Designing a minibinder against an ArsR family regulator

An arginine in a target loop, met by both acidic and aromatic binder side chains, was the most distinctive residue of this site on an ArsR family transcriptional regulator from Acetobacteraceae. All structures and outcomes here were predicted by computation, and none was tested experimentally.

Target sequence: MTDAPSPFTPAERELIRREFGRRFGQDPLLADGIFLRLWRAGPRAGQPKIPKAMEGLIARGLVAVSAEPPSILGTRAHFTPAGIEALRALLRDRRAMDPERHGHLRRELGLDPPDEDGAA

Starting minibinder, 65 residues: SFDEYIDKVYDGVFDKAVAGKLSRKQIKNKIKAYKKYYKSLKDKEQRKLVKELIKYLKELAKLVQ

Co-folded model of the target and the binder:
Amino acid sequence: MTDAPSPFTPAERELIRREFGRRFGQDPLLADGIFLRLWRAGPRAGQPKIPKAMEGLIARGLVAVSAEPPSILGTRAHFTPAGIEALRALLRDRRAMDPERHGHLRRELGLDPPDEDGAA
Amino acid sequence: SFDEYIDKVYDGVFDKAVAGKLSRKQIKNKIKAYKKYYKSLKDKEQRKLVKELIKYLKELAKLVQ
């Protein structure tokens, strides 16, 4: 391939954009991971629902599902150290994600200074 | 199927709660409705699935206003 590869496919970037938008009125932290729902019925009941885009992240060692037993609400998947570095590489481009909706990711990664007016 | 129905209920309530479109009062009303529905069910597996949904709703209510 003649072009430099992106660390994430378009589907993987959309997953990140969706999972780290506002949830329960708050901006989710990367450190808290991606919430995974569980199958609730059928032969896979109790197993995490792995989004298709996340399968690729897991296969490349960028994301890992928590080894802890699930709670009644679900479980979590976390970016590995390699996954965090891939996110830093992605987010160095200020146009990679909407700063109004996802600017908290750059701040958590240390790419931008802390938000002094966080309440406003 | 009933399995699909149950999964859709979980996804629907979660999606609304995450988006701030489901209040604690609305969840309490859903719990009451599913308790009544539970009493109407004869199938043992369906009763179990609805009972678990009620437990889930109680925990979900703790995350909303």
């Amino acid at each position: 391939m003649t072009d430099a590869p992106s660390p994430f496919t378009p589907a993987e970037r959309e997953l990140i954009r969706r999972e780290f938008g506002r949830r329960f009125g708050q901006d989710p932290l990367l450190a808290d991971g991606i919430f995974l729902r569980l199958w609730r019925a059928g032969p896979r009941a109790g197993q995490p629902k792995i989004p298709k885009a996340m399968e690729g992240l897991i296969a490349r060692g960028l994301v890992a599902v928590s080894a802890e037993p699930p709670s009644i609400l679900g479980t979590r998947a976390h970016f590995t150290p390699a996954g965090i570095e891939a996110l830093r590489a992605l987010l160095r481009d200020r146009r990679a994600m909407d700063p109004e909706r996802h600017g908290h990711l750059r701040r958590e990664l240390g790419l931008d200074p802390p938000d002094e007016d966080g309440a406003a | 199927s009933f399995d699909e129905y149950i999964d859709k209920v979980y996804d629907g309530v979660f999606d609304k709660a995450v988006a701030g479109k489901l209040s604690r009062k609305q969840i309490k009303n859903k719990i009451k409705a599913y308790k009544k529905y539970y009493k109407s069910l004869k199938d043992k597996e369906q009763r179990k699935l609805v009972k678990e949904l009620i437990k889930y709703l109680k925990e979900l209510a703790k995350l909303v206003q």

That arginine, Arg37, faced the binder's helix 1, which ran from the target's Ala41 and Arg40 to its Arg23 and Phe24. Binder helix 3 shared much of this surface and also covered the target's Ile72 and Leu73. Each mutant was made from the incumbent, the best design up to then, and compared with it.

1. D7Q changed a helix 1 aspartate that hydrogen-bonded to the backbone of the target's Arg40. Predicted binding was about the same, and the starting design remained the incumbent. Glutamine kept the bond and also leaned on Arg40, suggesting that this interaction did not require a charge.

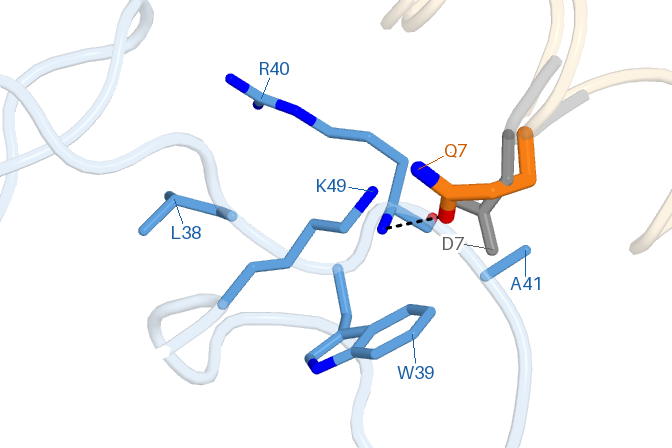
D7Q near the target's Trp39, Arg40 and Ala41, with the old side chain gray, the new one orange and target residues blue. Dashes in these pictures mark polar contacts in a single prediction; a bond that most other predictions lack is treated as absent in the text.

2. L60F replaced a helix 3 leucine resting against the target's Phe24. The mutant was predicted to bind more weakly. The ring reached the target's Leu73 as well as Phe24, but Phe24 lost its packing with binder Phe14 and Leu63 and its backbone hydrogen bond to binder Val18. The extra bulk probably disturbed that cluster.

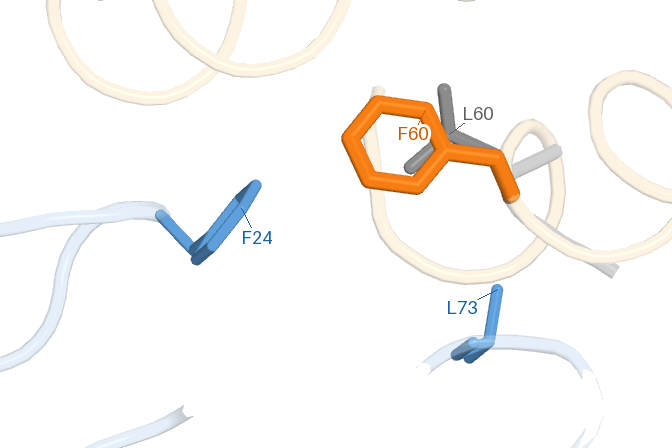
L60F beside the target's Phe24 and Leu73.

3. D3K reversed a charge at the start of helix 1, where the aspartate touched the target's Ala41. This was predicted to diminish binding sharply. No reliable bound arrangement emerged, so contacts could not explain it, although lysine may suit neither a helix's positively polarized amino end nor this arginine-rich site.

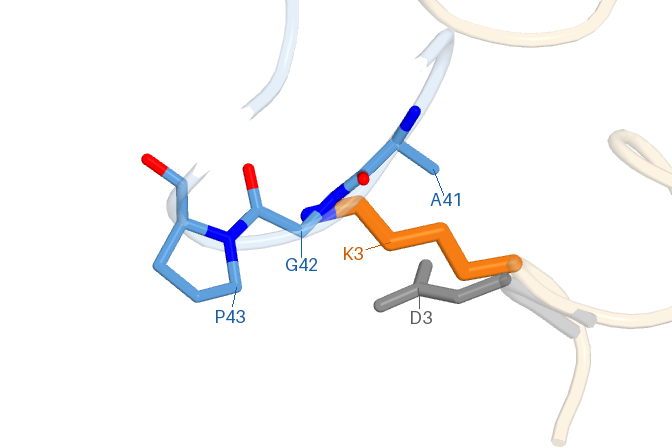
D3K superimposed on the earlier design's pose, near the target's Ala41, Gly42 and Pro43.

4. D15Y+Y56D+V64L altered the binder's Asp15, salt-bridged to the target's Arg37, its Tyr56, against Arg40 and Leu73, and its loop residue Val64, against Phe24. The mutant came out far behind in the prediction and could not be placed with confidence. Losing a salt bridge and aromatic packing together may have been responsible, but the effects could not be separated.

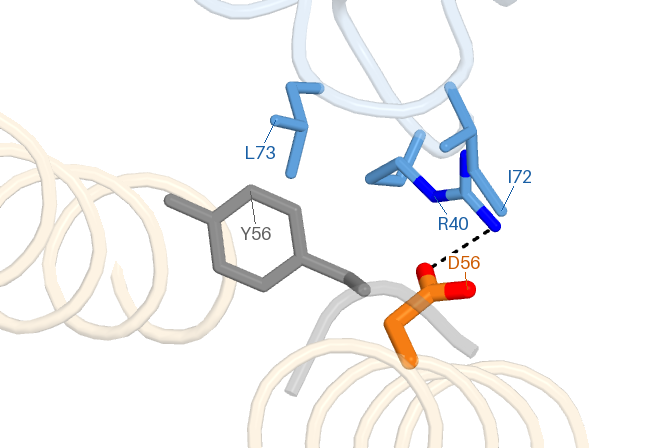
Y56D with the target's Arg40, Ile72 and Leu73.

5. D7L+F14Y+D15N fell entirely in helix 1, where Asp7 bonded to the target's Arg40 backbone, Phe14 nestled among its Phe24, Phe35 and Arg37, and Asp15 paired with Arg37. Binding was predicted to be much worse. The binder's position was uncertain, and the removal of acidic groups and the added hydroxyl were both possible causes.

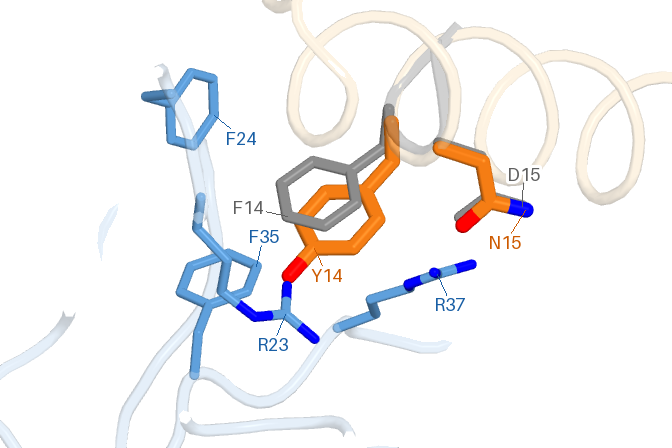
F14Y+D15N overlaid on the earlier design's pose, with the target's Arg23, Phe24, Phe35 and Arg37.

6. V18E replaced a helix 1 valine that lay against the target's Arg23 and Phe24 and shared a backbone hydrogen bond with Phe24. The mutation was predicted to boost binding, and this mutant became the incumbent. Glutamate preserved those contacts and added salt bridges to the target's Arg23 and Arg37. Its stem apparently took over the packing while its carboxylate reached the arginines.

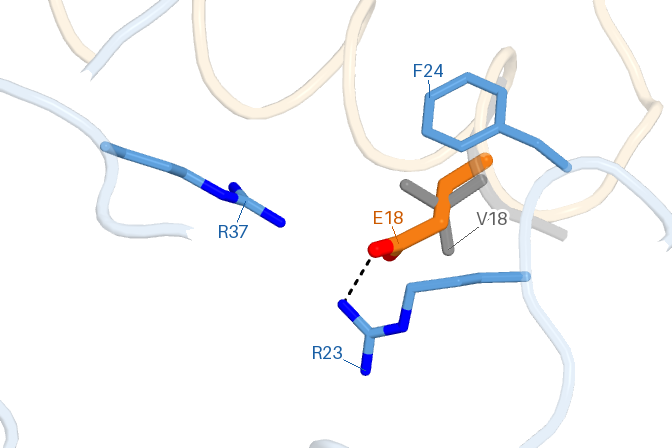
V18E among the target's Arg23, Phe24 and Arg37.

7. D3K+F14V+L63E changed the binder's Asp3, beside the target's Ala41, its Phe14, among Phe24, Phe35 and Arg37, and its helix 3 Leu63, on Phe24 and Leu73. The mutant was predicted to bind far more weakly, and no convincing complex formed. D3K alone had already been very costly, so this said little about the other mutations.

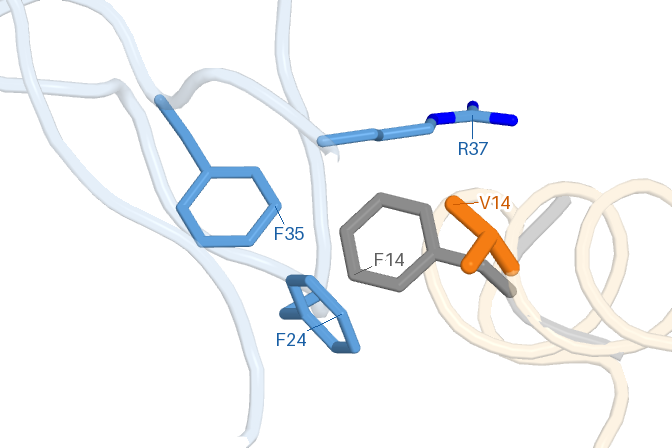
F14V placed on the earlier design's pose, with the target's Phe24, Phe35 and Arg37.

8. D7N+E52N+K55R involved the binder's Asp7, bonded to the target's Arg40 backbone, and two helix 3 residues: Glu52, without a lasting target contact, and Lys55, which grazed Ile72. It came out ahead in the prediction, and all three mutations were carried forward. Asn7 touched the target's Trp39 and bonded to the backbones of Arg40 and Ala41, while Asn52 and Arg55 behaved like their predecessors. Binder Asp3 and Ile6 gained packing on the target's Gly42 and Ala41, respectively, and binder Asp11 gained a backbone hydrogen bond with Arg37. A closer fit along this loop seemed the likely reason, though no single mutation could be credited.

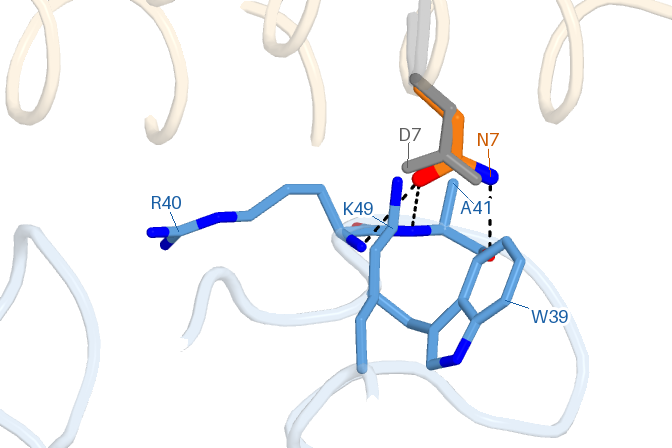
D7N alongside the target's Trp39, Arg40, Ala41 and Lys49.

9. A17L enlarged a helix 1 alanine that only brushed the target's Phe24. It was predicted to diminish binding greatly. Leucine found no stable partner on the target, binder Phe14 lost Phe24, and binder Glu18 lost its packing and salt bridge with Arg23. There was probably too little room for the larger side chain.

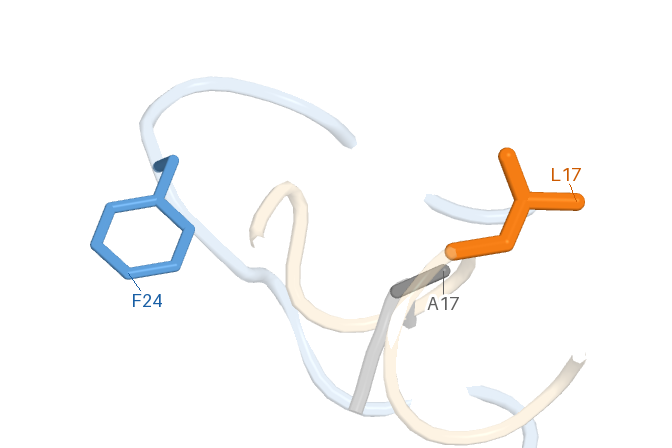
A17L near the target's Phe24.

10. E18K reversed the binder charge that paired with the target's Arg23 and Arg37. The mutant was predicted to bind much worse. Lysine kept the packing and backbone bond and formed a salt bridge with the target's Glu19, but gave up the arginine bridges and sat close to the positive Arg23. Packing also shifted around the target's Phe24 and Leu73. Together with V18E, this suggested a preference for negative charge here.

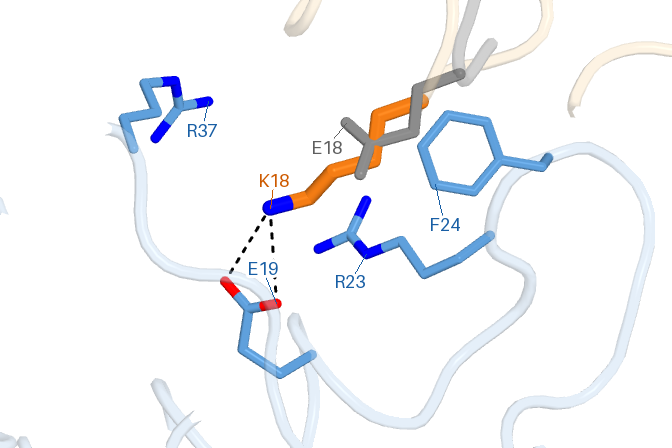
E18K with the target's Glu19, Arg23, Phe24 and Arg37.

11. F14V, this time alone, replaced the binder ring lying among the target's Phe24, Phe35 and Arg37. It came out far behind in the prediction. Valine reached only Arg37, and binder Tyr56 lost the target's Leu73, although binder Tyr10 gained a hydrogen bond to Arg40. Valine was presumably too short to meet the target's aromatic rings.

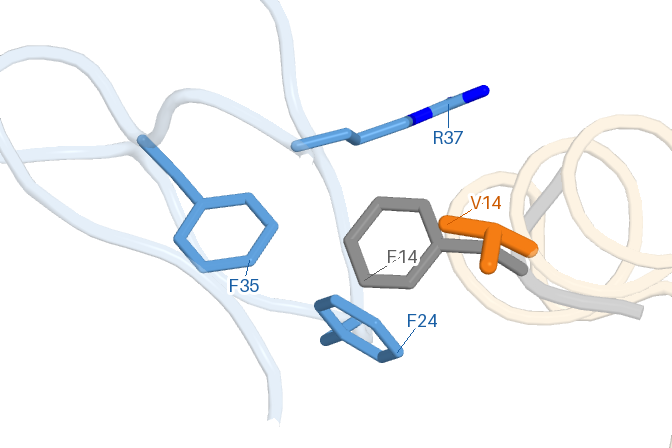
F14V facing the target's Phe24, Phe35 and Arg37.

12. A17D put an acid in place of the binder alanine at the edge of the target's Phe24. Much weaker binding was predicted. Aspartate made no lasting target contact; binder Phe14 and Glu18 lost packing on Phe24 and Arg23, respectively, and binder Asp11 lost its backbone bond with Arg37. Since leucine had fared similarly, size seemed to matter more than polarity.

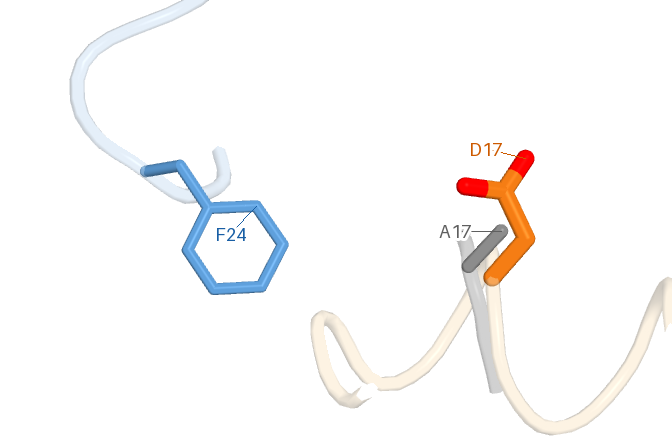
A17D near the target's Phe24.

13. Y10D exchanged a helix 1 tyrosine that lay against the target's Arg40. The mutant was predicted to bind far worse. Aspartate still touched Arg40 and formed salt bridges with it and Arg37, yet binder Glu18 lost its packing and backbone bond with Phe24, and binder Asp11 its backbone bond with Arg37. The new pairings may have pulled the helix out of position.

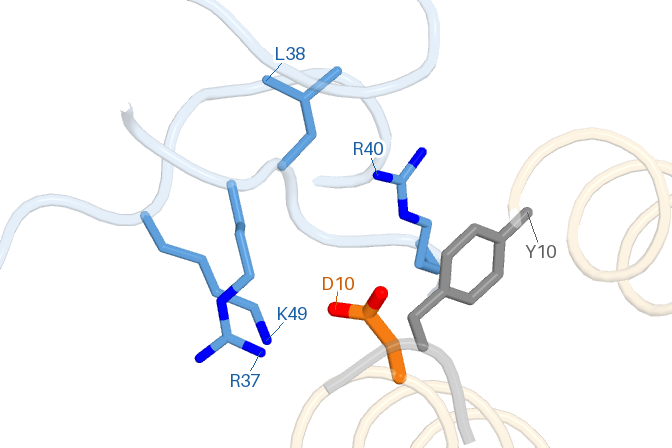
Y10D with the target's Arg37, Leu38, Arg40 and Lys49.

14. Y10F removed only the hydroxyl from that same tyrosine on the target's Arg40. This mutant was predicted to bind more tightly and became the incumbent. The ring stayed on Arg40, while binder Tyr56 lost contact with Leu73. The contacts did not explain the gain, but the contrast with Y10D suggested that the ring was the useful part.

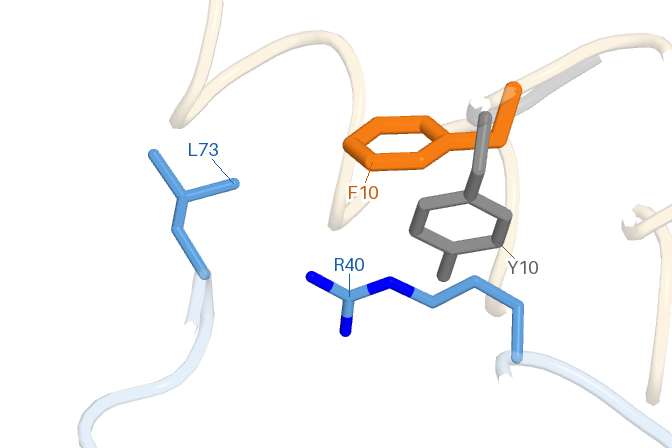
Y10F beside the target's Arg40 and Leu73.

15. D3L+D11E+E59H changed the binder's Asp3, on the target's Ala41 and Gly42, its Asp11, paired with Arg37 and Lys49, and its helix 3 Glu59, on Ile72 and Leu73. The combination was predicted to diminish binding severely. Glu11 kept the salt bridges but not the backbone bond with Arg37, His59 kept the packing, and binder Tyr56 regained Leu73. Leu3, however, left the target, binder Ile6 lost Ala41, and binder Asn7 lost its bonds to the target backbone. The start of helix 1 had apparently loosened.

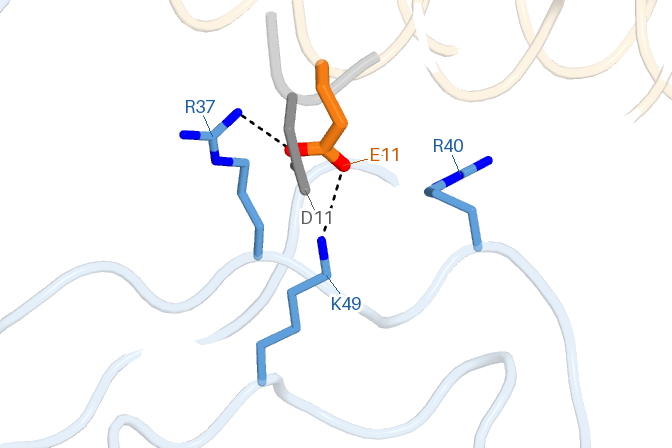
D11E with the target's Arg37, Arg40 and Lys49.

16. D3L alone replaced the binder aspartate against the target's Ala41 and Gly42. It came out far behind in the prediction, with no dependable placement on the target. As lysine had also fared badly, the likely problem was losing the small acidic side chain, which may stabilize the helix's first turn.

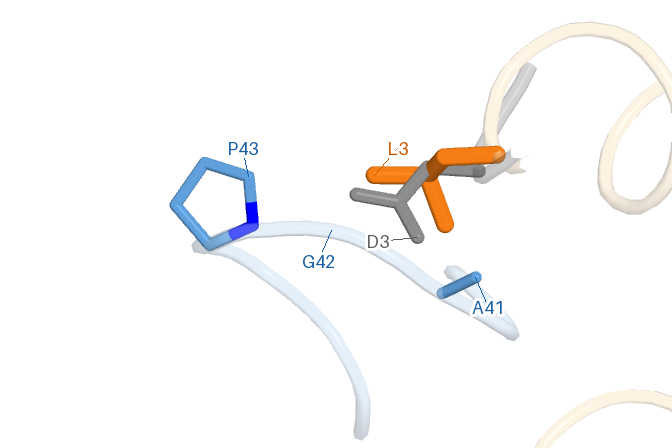
D3L superimposed on the earlier design's pose, near the target's Ala41, Gly42 and Pro43.

The best design was mutant 14, carrying D7N+Y10F+V18E+E52N+K55R. It was predicted to bind far better than the starting design, with a confidently modelled interface.

Final sequence: SFDEYINKVFDGVFDKAEAGKLSRKQIKNKIKAYKKYYKSLKDKEQRKLVKNLIRYLKELAKLVQ

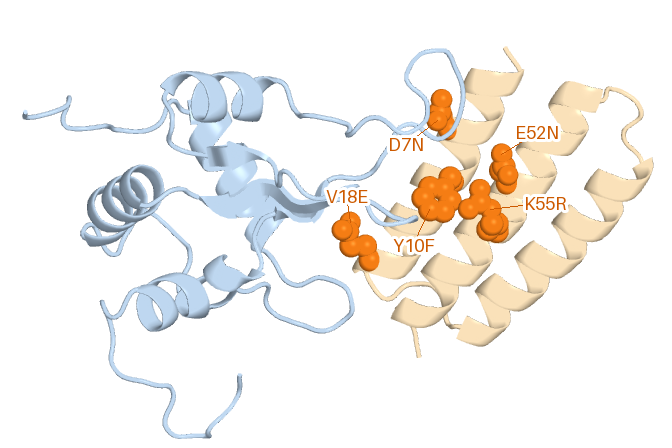
The final complex, with the target pale blue, the binder pale orange and side chains that differ from the start as orange spheres.

The predictions favored a helix 1 that combined acids with aromatic rings. Binder Asp11, Asp15 and Glu18 surrounded the target's Arg37, with Asp11 also reaching Lys49 and Glu18 reaching Arg23. Phenylalanine suited binder position 10, on the target's Arg40, and position 14, among Phe24, Phe35 and Arg37. Aspartate at 3 and a hydrogen-bonding side chain at 7 fitted the target loop around Ala41. Further along the binder, Leu60, Leu63 and Val64 gave the target's Phe24 an aliphatic surface, while Arg55, Tyr56 and Glu59 covered Ile72. The predictions argued against replacing binder Asp3 with lysine or leucine, removing the rings at 10 or 14, adding bulk at 17 or 60, and putting a positive charge at 18. New salt bridges were favored only where the existing packing and backbone hydrogen bonds survived.